Q: The target is a phosphoribosyltransferase family protein from an unclassified Streptomyces.

Target sequence: MLRDVYVKAGVIDTGSYLTTINELCDQLPALRPELLWYVTANLRSRVDLAGVTKVLVEEEKGAPIGVAFSLMSGLPLAMARHYPYDFPSPRVDFSSEYDRSTLHVNGIEAGDRVCIVDDTLSTGGTVSALIQAVERQGAKVEHFAVVVEKEGNGGRERLEGEFGIPVHSLLTVRITAGQVEFVEGIC

Starting minibinder sequence: MTREDYRAIFRLFDTFAATQKEIREERAETDDEGERERLDELSELAYEVLMAGYRAIARRIARRQ

A model of the two together, with the target as the first chain:
Amino acid sequence: MLRDVYVKAGVIDTGSYLTTINELCDQLPALRPELLWYVTANLRSRVDLAGVTKVLVEEEKGAPIGVAFSLMSGLPLAMARHYPYDFPSPRVDFSSEYDRSTLHVNGIEAGDRVCIVDDTLSTGGTVSALIQAVERQGAKVEHFAVVVEKEGNGGRERLEGEFGIPVHSLLTVRITAGQVEFVEGIC
Amino acid sequence: MTREDYRAIFRLFDTFAATQKEIREERAETDDEGERERLDELSELAYEVLMAGYRAIARRIARRQ
Repeated sequence: MLRDVYVKAGVIDTGSYLTTINELCDQLPALRPELLWYVTANLRSRVDLAGVTKVLVEEEKGAPIGVAFSLMSGLPLAMARHYPYDFPSPRVDFSSEYDRSTLHVNGIEAGDRVCIVDDTLSTGGTVSALIQAVERQGAKVEHFAVVVEKEGNGGRERLEGEFGIPVHSLLTVRITAGQVEFVEGIC
Repeated sequence: MTREDYRAIFRLFDTFAATQKEIREERAETDDEGERERLDELSELAYEVLMAGYRAIARRIARRQ
């Protein structure tokens, strides 16, 4: 079910990097409920949620998965958003070498223990900055749960090595010109 | 939705998670391709059982309305 999504999508060369445009991440075609159920139930099954208080997702591509994960776990959903709020409110701002904008982390409070959910792990730059922002609020990231991880891009090593945060994934891929290679994981 | 319905749903997901963990552990202990394929089929069956259980609960909830 999941691998077929990447086979059908194929590889796109943006000039700067190789990627896919697919049903899961882009709703092109529209995301089937069966696929969202399958992916999210299996992802939840990988994470020990004991002591976890919040699910955190970053908009945009991971948001449908984060919503479904929240419903399946019974945990409240927090969200990191780019929305330009025009009133003062509790925010965590961050920047990284890969991010030129401010994310506003909504729904995280001091003492929270957080499971971050996303669609794809590549270099880990965006999620690393998000982890630091959460921790500046007095919360702690316990898990990173991602549907697809790209082998060879260093994301797992960065999160597990630099932050000591377990990475849970369903499918490990390598994207080369012309194809997606499935290294390991569910079908 | 009642408190009992909520508990039943979360018990389904907890049971599914435990089952998948056992299958993954057994799969990691073998290099036999036939055994790995059988375990993958069992994992897919476990997912089908999860969905059947959820639908049964959903039908009960709908009948009460």

A: Every structure and binding effect discussed here is predicted by computation rather than measured.

Q: The first candidate changes binder Arg60 to Glu, at a helix 2 position with no lasting target contact. Is it a stronger binder, a weaker one, or no different?

A: Weaker, by prediction, so the starting design remains the baseline. The candidate cannot be placed reliably on the target, and the contacts do not explain why.

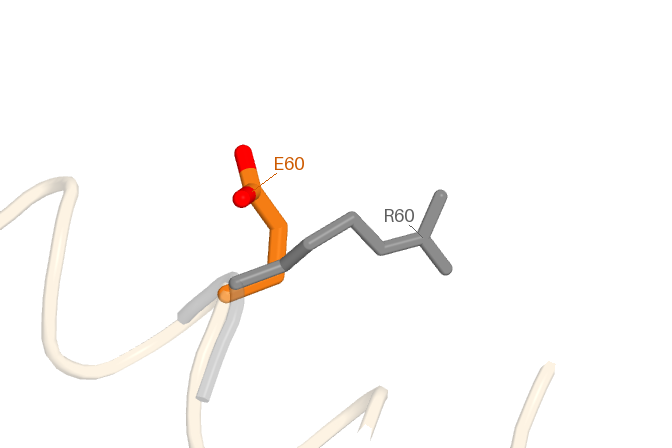
Binder Arg60 to Glu, with the old side chain gray and the new one orange; target residues, blue in close-ups, are too distant to appear here. These views use one predicted model apiece and draw its polar contacts as dashes; a bond that most other predictions lack is treated as absent in the text.

Q: Binder Glu44, in helix 2, hydrogen-bonds to target Tyr38 and rests against it. Does Glu44 to Ile damage binding?

A: It does; predicted binding suffers, and the change is dropped. No trustworthy bound arrangement emerges. Isoleucine's side chain cannot form a hydrogen bond, which may account for the loss.

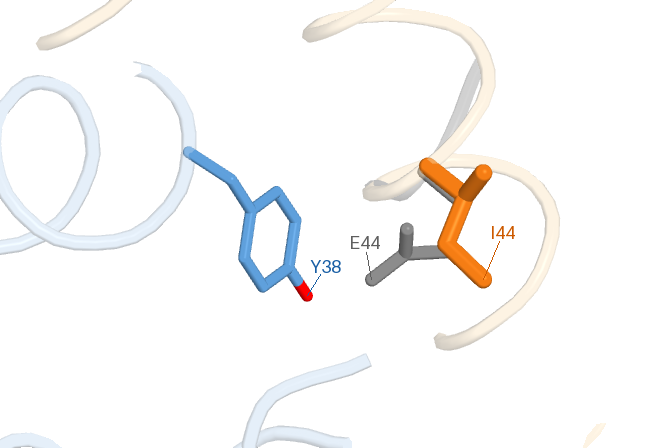
Binder Glu44 to Ile, beside target Tyr38.

Q: Binder Phe10 touches target Met72, Ser73 and Gly74, binder Ala17 meets target Ser45, and binder Tyr54 lies against target Trp37. After Phe10 to Trp, Ala17 to Trp and Tyr54 to Lys, how does the candidate compare with the baseline?

A: It is predicted to bind worse and is set aside. Its placement is uncertain. The tryptophans may crowd the interface, or lysine may cover the target's Trp37 poorly, but these effects cannot be separated.

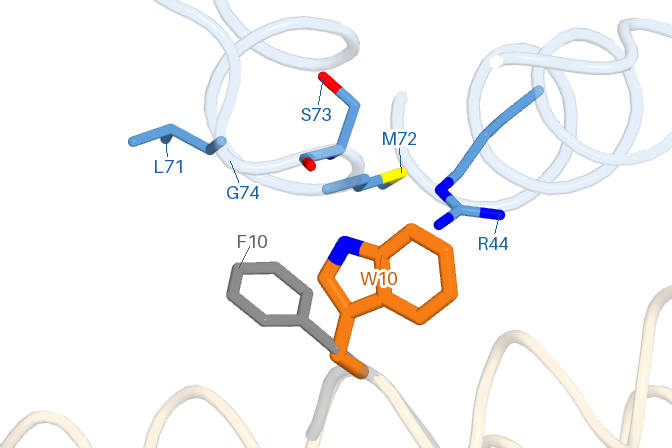
Binder Phe10 to Trp, overlaid on the earlier design's pose, with target Arg44, Leu71, Met72, Ser73 and Gly74.

Q: At those same helix 1 contacts, do Phe10 to Asn and Ala17 to Asn together improve or worsen binding?

A: They worsen predicted binding, so the baseline stands. The new contacts are unclear. Burying polar amides without hydrogen-bond partners is costly, and that could apply at either position.

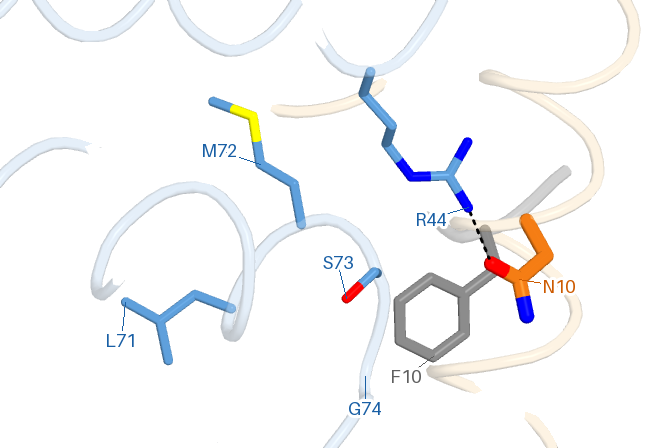
Binder Phe10 to Asn, with target Arg44, Leu71, Met72, Ser73 and Gly74.

Q: Take Phe10 to Leu alone, replacing the ring that lies across target Met72, Ser73 and Gly74. Stronger binder, weaker binder, or no change?

A: A stronger binder, as modelled, and it becomes the baseline. Leu10 keeps touching target Ser73 and Gly74, though it loses Met72. A compact, branched hydrophobic side chain may fit better where this target helix ends in a loop.

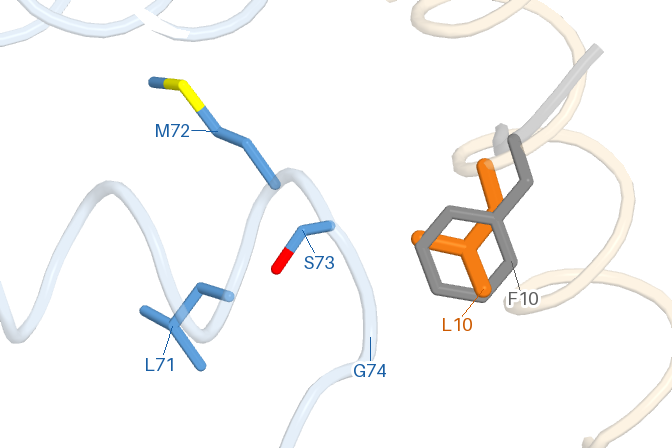
Binder Phe10 to Leu, with target Leu71, Met72, Ser73 and Gly74.

Q: Binder Phe13 touches target Trp37, Ala41, Arg44 and Met72. Binder Arg24 hydrogen-bonds to the target's Ser45 backbone and lies against its Arg46. Binder Tyr47 contacts target Trp37, Tyr38 and Ala41, and hydrogen-bonds to the Tyr38 backbone. Do Phe13 to Trp, Arg24 to Trp and Tyr47 to Ile harm binding?

A: They do; computed binding suffers badly, and none is kept. No dependable complex is predicted. Lost hydrogen bonds and added bulk are both plausible causes, with no single change clearly responsible.

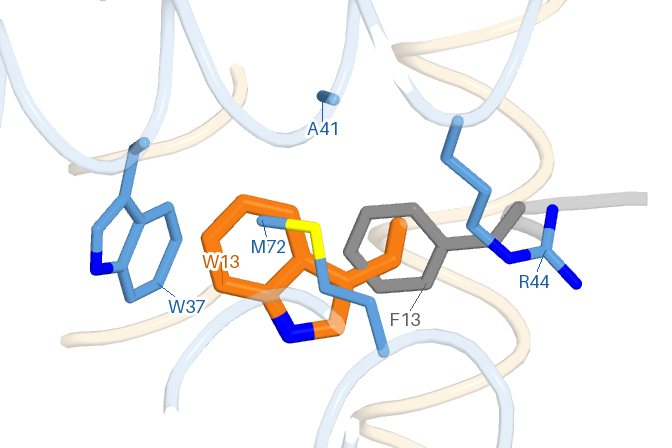
Binder Phe13 to Trp, with target Trp37, Ala41, Arg44 and Met72.

Q: Tyr47 to Phe removes just the hydroxyl that bonds to the target's Tyr38 backbone. How does this candidate compare with the baseline?

A: It is expected to bind worse, so tyrosine stays. Phe47 still meets target Trp37 and Tyr38, but loses Ala41 and the backbone bond, while binder Arg24 gains a hydrogen bond to target Ser45. The hydroxyl probably anchors the ring in a way packing alone cannot.

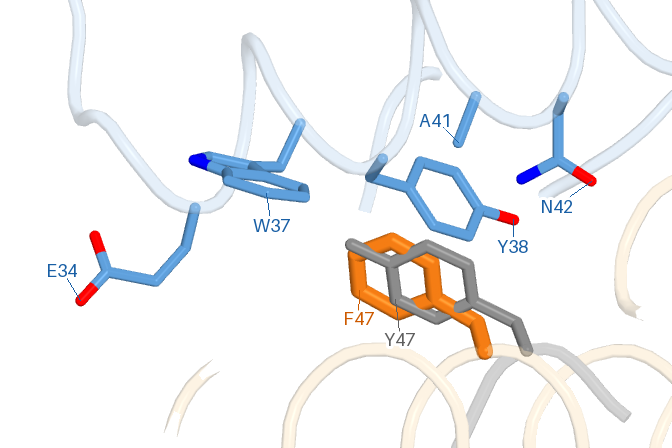
Binder Tyr47 to Phe, with target Glu34, Trp37, Tyr38, Ala41 and Asn42.

Q: Binder Arg24 bonds to the target's Ser45 backbone but sits against another positive charge, target Arg46. Does Arg24 to Glu improve or worsen binding?

A: It greatly worsens predicted binding, and arginine is retained. The candidate has no reliable position on the target. An opposite charge looks attractive, but glutamate is shorter and cannot donate a hydrogen bond to a backbone carbonyl. That bond and arginine's packing may outweigh the repulsion.

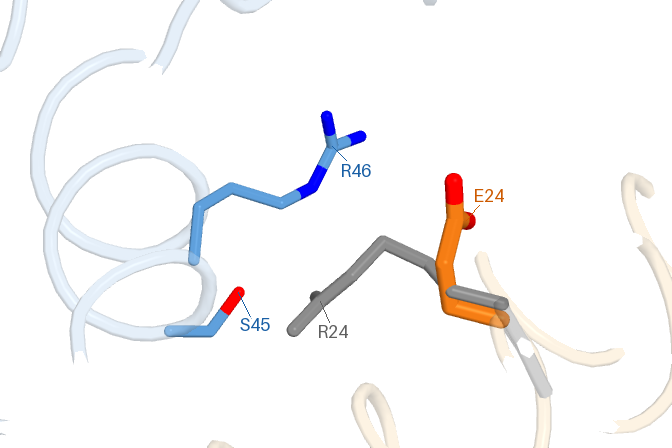
Binder Arg24 to Glu, with target Ser45 and Arg46.

Q: Binder Arg7 has no consistent target partner, while Leu10 touches target Ser73 and Gly74. Where do Arg7 to Glu and Leu10 to Met together fall: stronger, weaker, or unchanged?

A: Weaker in the prediction, so both are discarded. The bound geometry is uncertain. Flexible methionine may fit less snugly than leucine, though the charge reversal could equally be responsible.

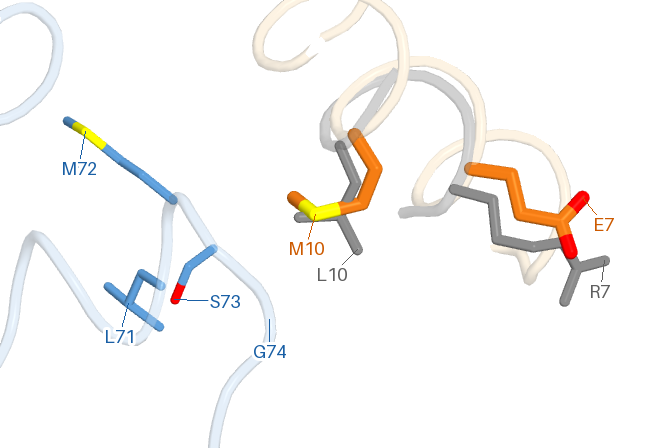
Binder Leu10 to Met and Arg7 to Glu, with target Leu71, Met72, Ser73 and Gly74.

Q: Binder Tyr54 leans on target Trp37. Does Tyr54 to Phe damage binding?

A: It doesn't; predicted binding is about the same, and the baseline keeps tyrosine. Phe54 also rests on target Trp37, suggesting that the ring supplies this contact and the hydroxyl adds little, unlike at binder position 47.

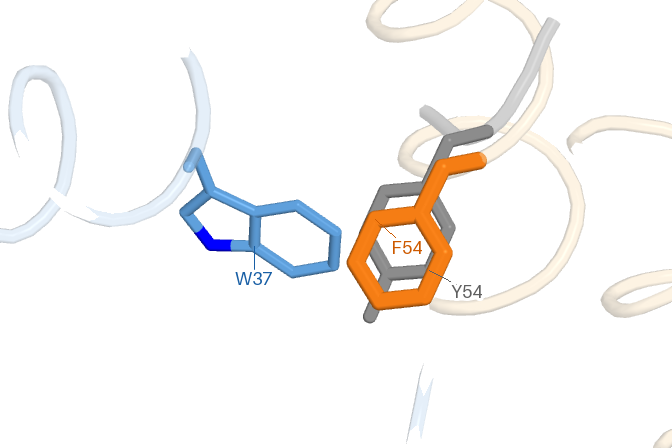
Binder Tyr54 to Phe, beside target Trp37.

Q: Binder Phe13 reaches target Trp37, Ala41, Arg44 and Met72. Following Phe13 to Val, how does binding compare with the baseline?

A: It is predicted to be better, and Val13 is carried forward. Valine touches only target Met72. Elsewhere, binder Tyr6 gains a hydrogen bond to the target's Leu71 backbone, Leu10 picks up target Met72, and Arg24 adds a hydrogen bond to target Ser45, while Tyr47 loses target Ala41. The smaller side chain may let helix 1 settle more favorably along the target.

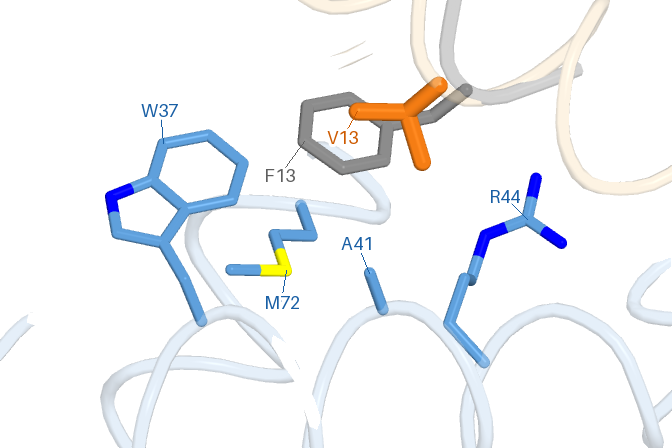
Binder Phe13 to Val, with target Trp37, Ala41, Arg44 and Met72.

Q: Binder Glu22, Glu37 and Arg60 make no sustained contact with the target. Do Glu22 to Arg, Glu37 to Ala and Arg60 to Glu improve or worsen binding?

A: Together they improve computed binding, and all three enter the baseline. The new residues do not engage the target either, so contacts offer no explanation. Arg60 to Glu is unfavorable alone in the starting design, and its contribution here is unknown.

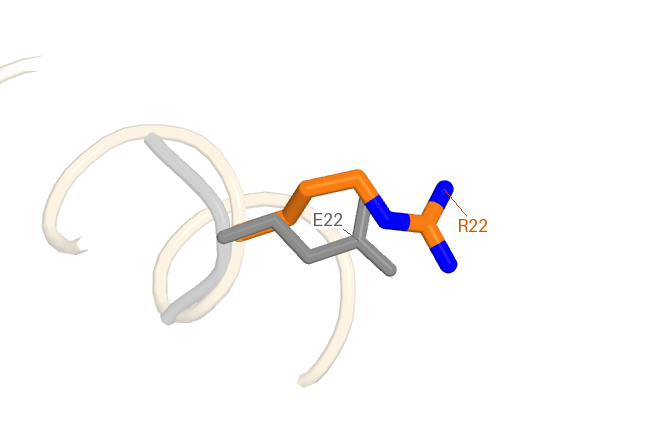
Binder Glu22 to Arg, with no target residue near enough to draw.

Q: Binder Gln20 hydrogen-bonds to target Asn42 and touches Ser45. Binder Arg24 engages target Ser45 and Arg46, and Glu44 bonds to target Tyr38. Do Gln20 to Asn, Arg24 to Glu and Glu44 to Tyr make the binder stronger, weaker, or no different?

A: Far weaker, by prediction, so the baseline holds. No convincing placement emerges. Each change alters the reach or chemistry of a hydrogen-bonding side chain. Arg24 to Glu might suffice, given its effect alone, but the others may contribute.

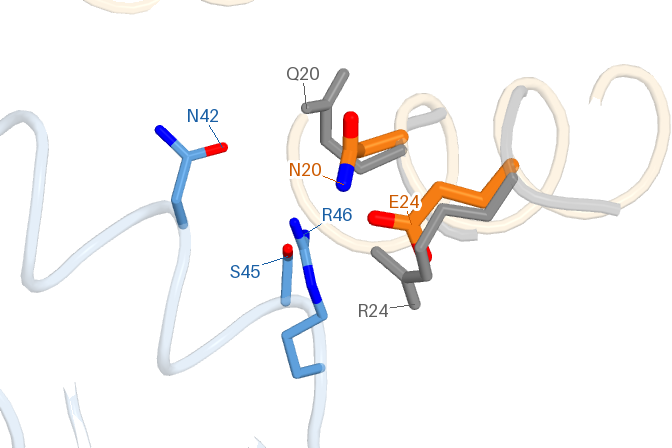
Binder Arg24 to Glu and Gln20 to Asn, overlaid on the earlier design's pose, with target Asn42, Ser45 and Arg46.

Q: Neither binder Thr15 in helix 1 nor Ala58 in helix 2 regularly touches the target. Do Thr15 to Glu and Ala58 to Met hurt binding?

A: They don't; modelled binding improves, and this candidate becomes the baseline. Neither new residue forms a lasting target contact. An indirect effect, such as glutamate favoring a helix more than threonine does, is possible, but neither change can be credited alone.

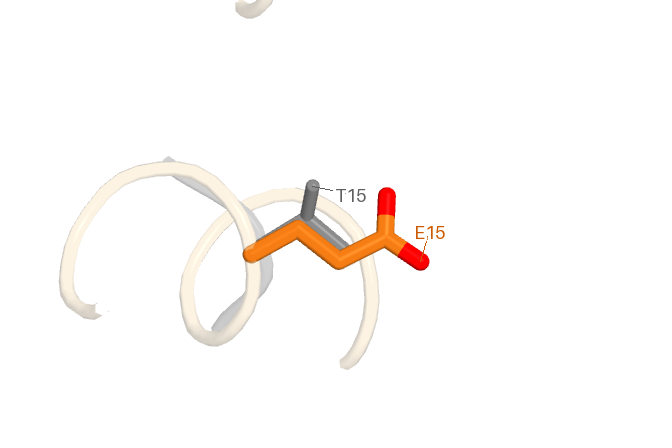
Binder Thr15 to Glu, with no target residue close enough to show.

Q: Binder Phe16 lies against target Ala41, Asn42 and Ser45, while Leu50 only grazes target Trp37 and Ala41. After Phe16 to Tyr and Leu50 to Ala, how does the candidate compare with the baseline?

A: It is predicted to bind far worse and is not kept. Tyr16 touches target Trp37, Ala41 and Asn42, hydrogen-bonding to the last. Binder Ala50 and Leu12 meet target Trp37, Val13 regains a lapsed contact with target Met72, and Tyr47 reaches target Met1. However, binder Gln20 loses its bond to target Asn42 and its contact with Ser45, and binder Glu44 loses its bond to target Tyr38. The interface seems to shift, trading useful hydrogen bonds for less valuable contacts.

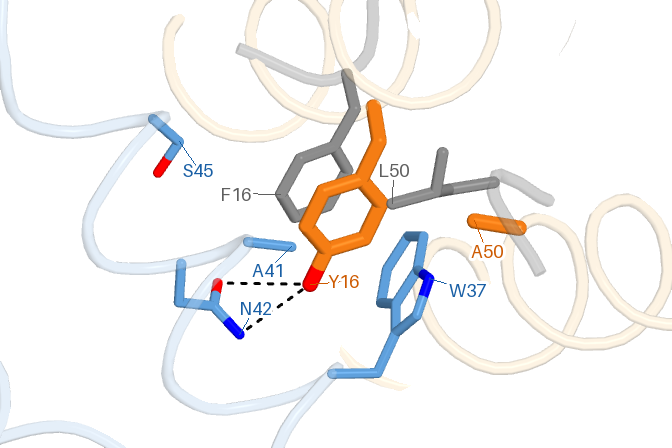
Binder Phe16 to Tyr and Leu50 to Ala, with target Trp37, Ala41, Asn42 and Ser45.

Q: Binder Arg24 holds the target's Ser45 backbone and touches its Arg46, and binder Met51 rests on target Trp37. Do Arg24 to Tyr and Met51 to Val improve or worsen binding?

A: They sharply worsen predicted binding, leaving the baseline in place. The complex is too uncertain to assign contacts. Tyrosine may fail to reproduce arginine's backbone bond, and valine may fall short of target Trp37.

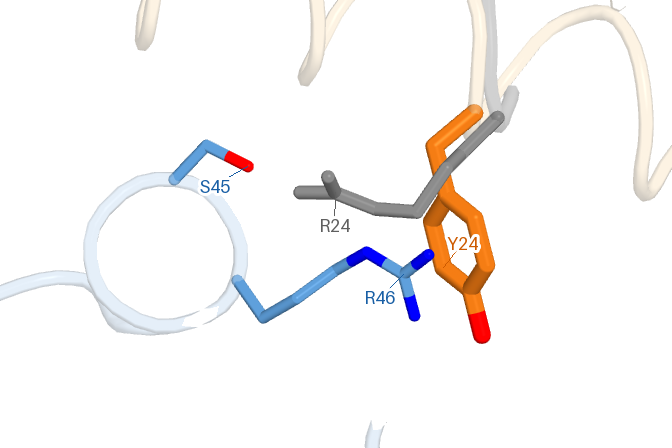
Binder Arg24 to Tyr, with target Ser45 and Arg46.

Q: Which design is best overall?

A: The one carrying Phe10 to Leu, Phe13 to Val, Thr15 to Glu, Glu22 to Arg, Glu37 to Ala, Ala58 to Met and Arg60 to Glu. It is predicted to bind far better than the start, with a confidently modelled interface.

Final sequence: MTREDYRAILRLVDEFAATQKRIREERAETDDEGERARLDELSELAYEVLMAGYRAIMREIARRQ

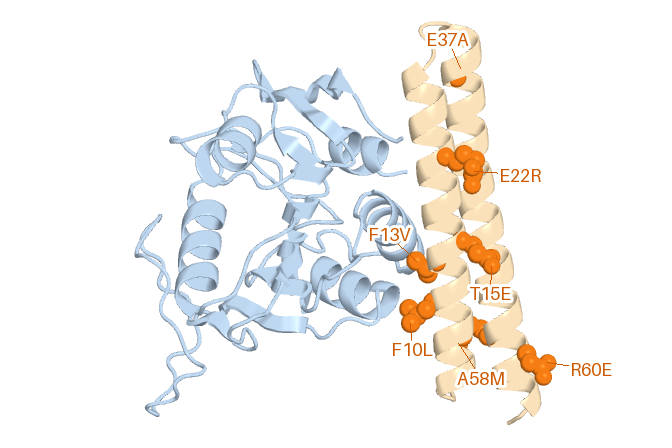
The whole final complex, with the target pale blue, the binder pale orange and side chains that differ from the start as orange spheres.

Q: What does this target want from a binder?

A: The predictions favor hydrophobic packing held in register by polar contacts. On binder helix 2, Tyr47, Met51 and Tyr54 gather around target Trp37. Position 47 prefers tyrosine, whose hydroxyl reaches the target's Tyr38 backbone, whereas position 54 also accepts phenylalanine. Binder Glu44 adds a hydrogen bond to target Tyr38.

On binder helix 1, they favor modest aliphatic side chains, Leu10 and Val13, over phenylalanine near target Met72, with Tyr6 bonding to the target's Leu71 backbone. Binder Asp14 forms a salt bridge with target Arg44, though no candidate probes it. Binder Phe16 and Ala17 cover the area around target Ser45, Gln20 bonds to target Asn42, and Arg24 supplies a long hydrogen-bond donor to the target's Ser45 backbone.

The predictions argue against removing the hydrogen-bonding groups at binder positions 44 and 47, and especially against replacing Arg24: every candidate lacking it fares far worse, despite the neighboring positive charge. Tryptophan at positions 10, 13 or 17, asparagine at 10 or 17, and tyrosine at 16 also look unpromising, although that evidence comes only from combined changes.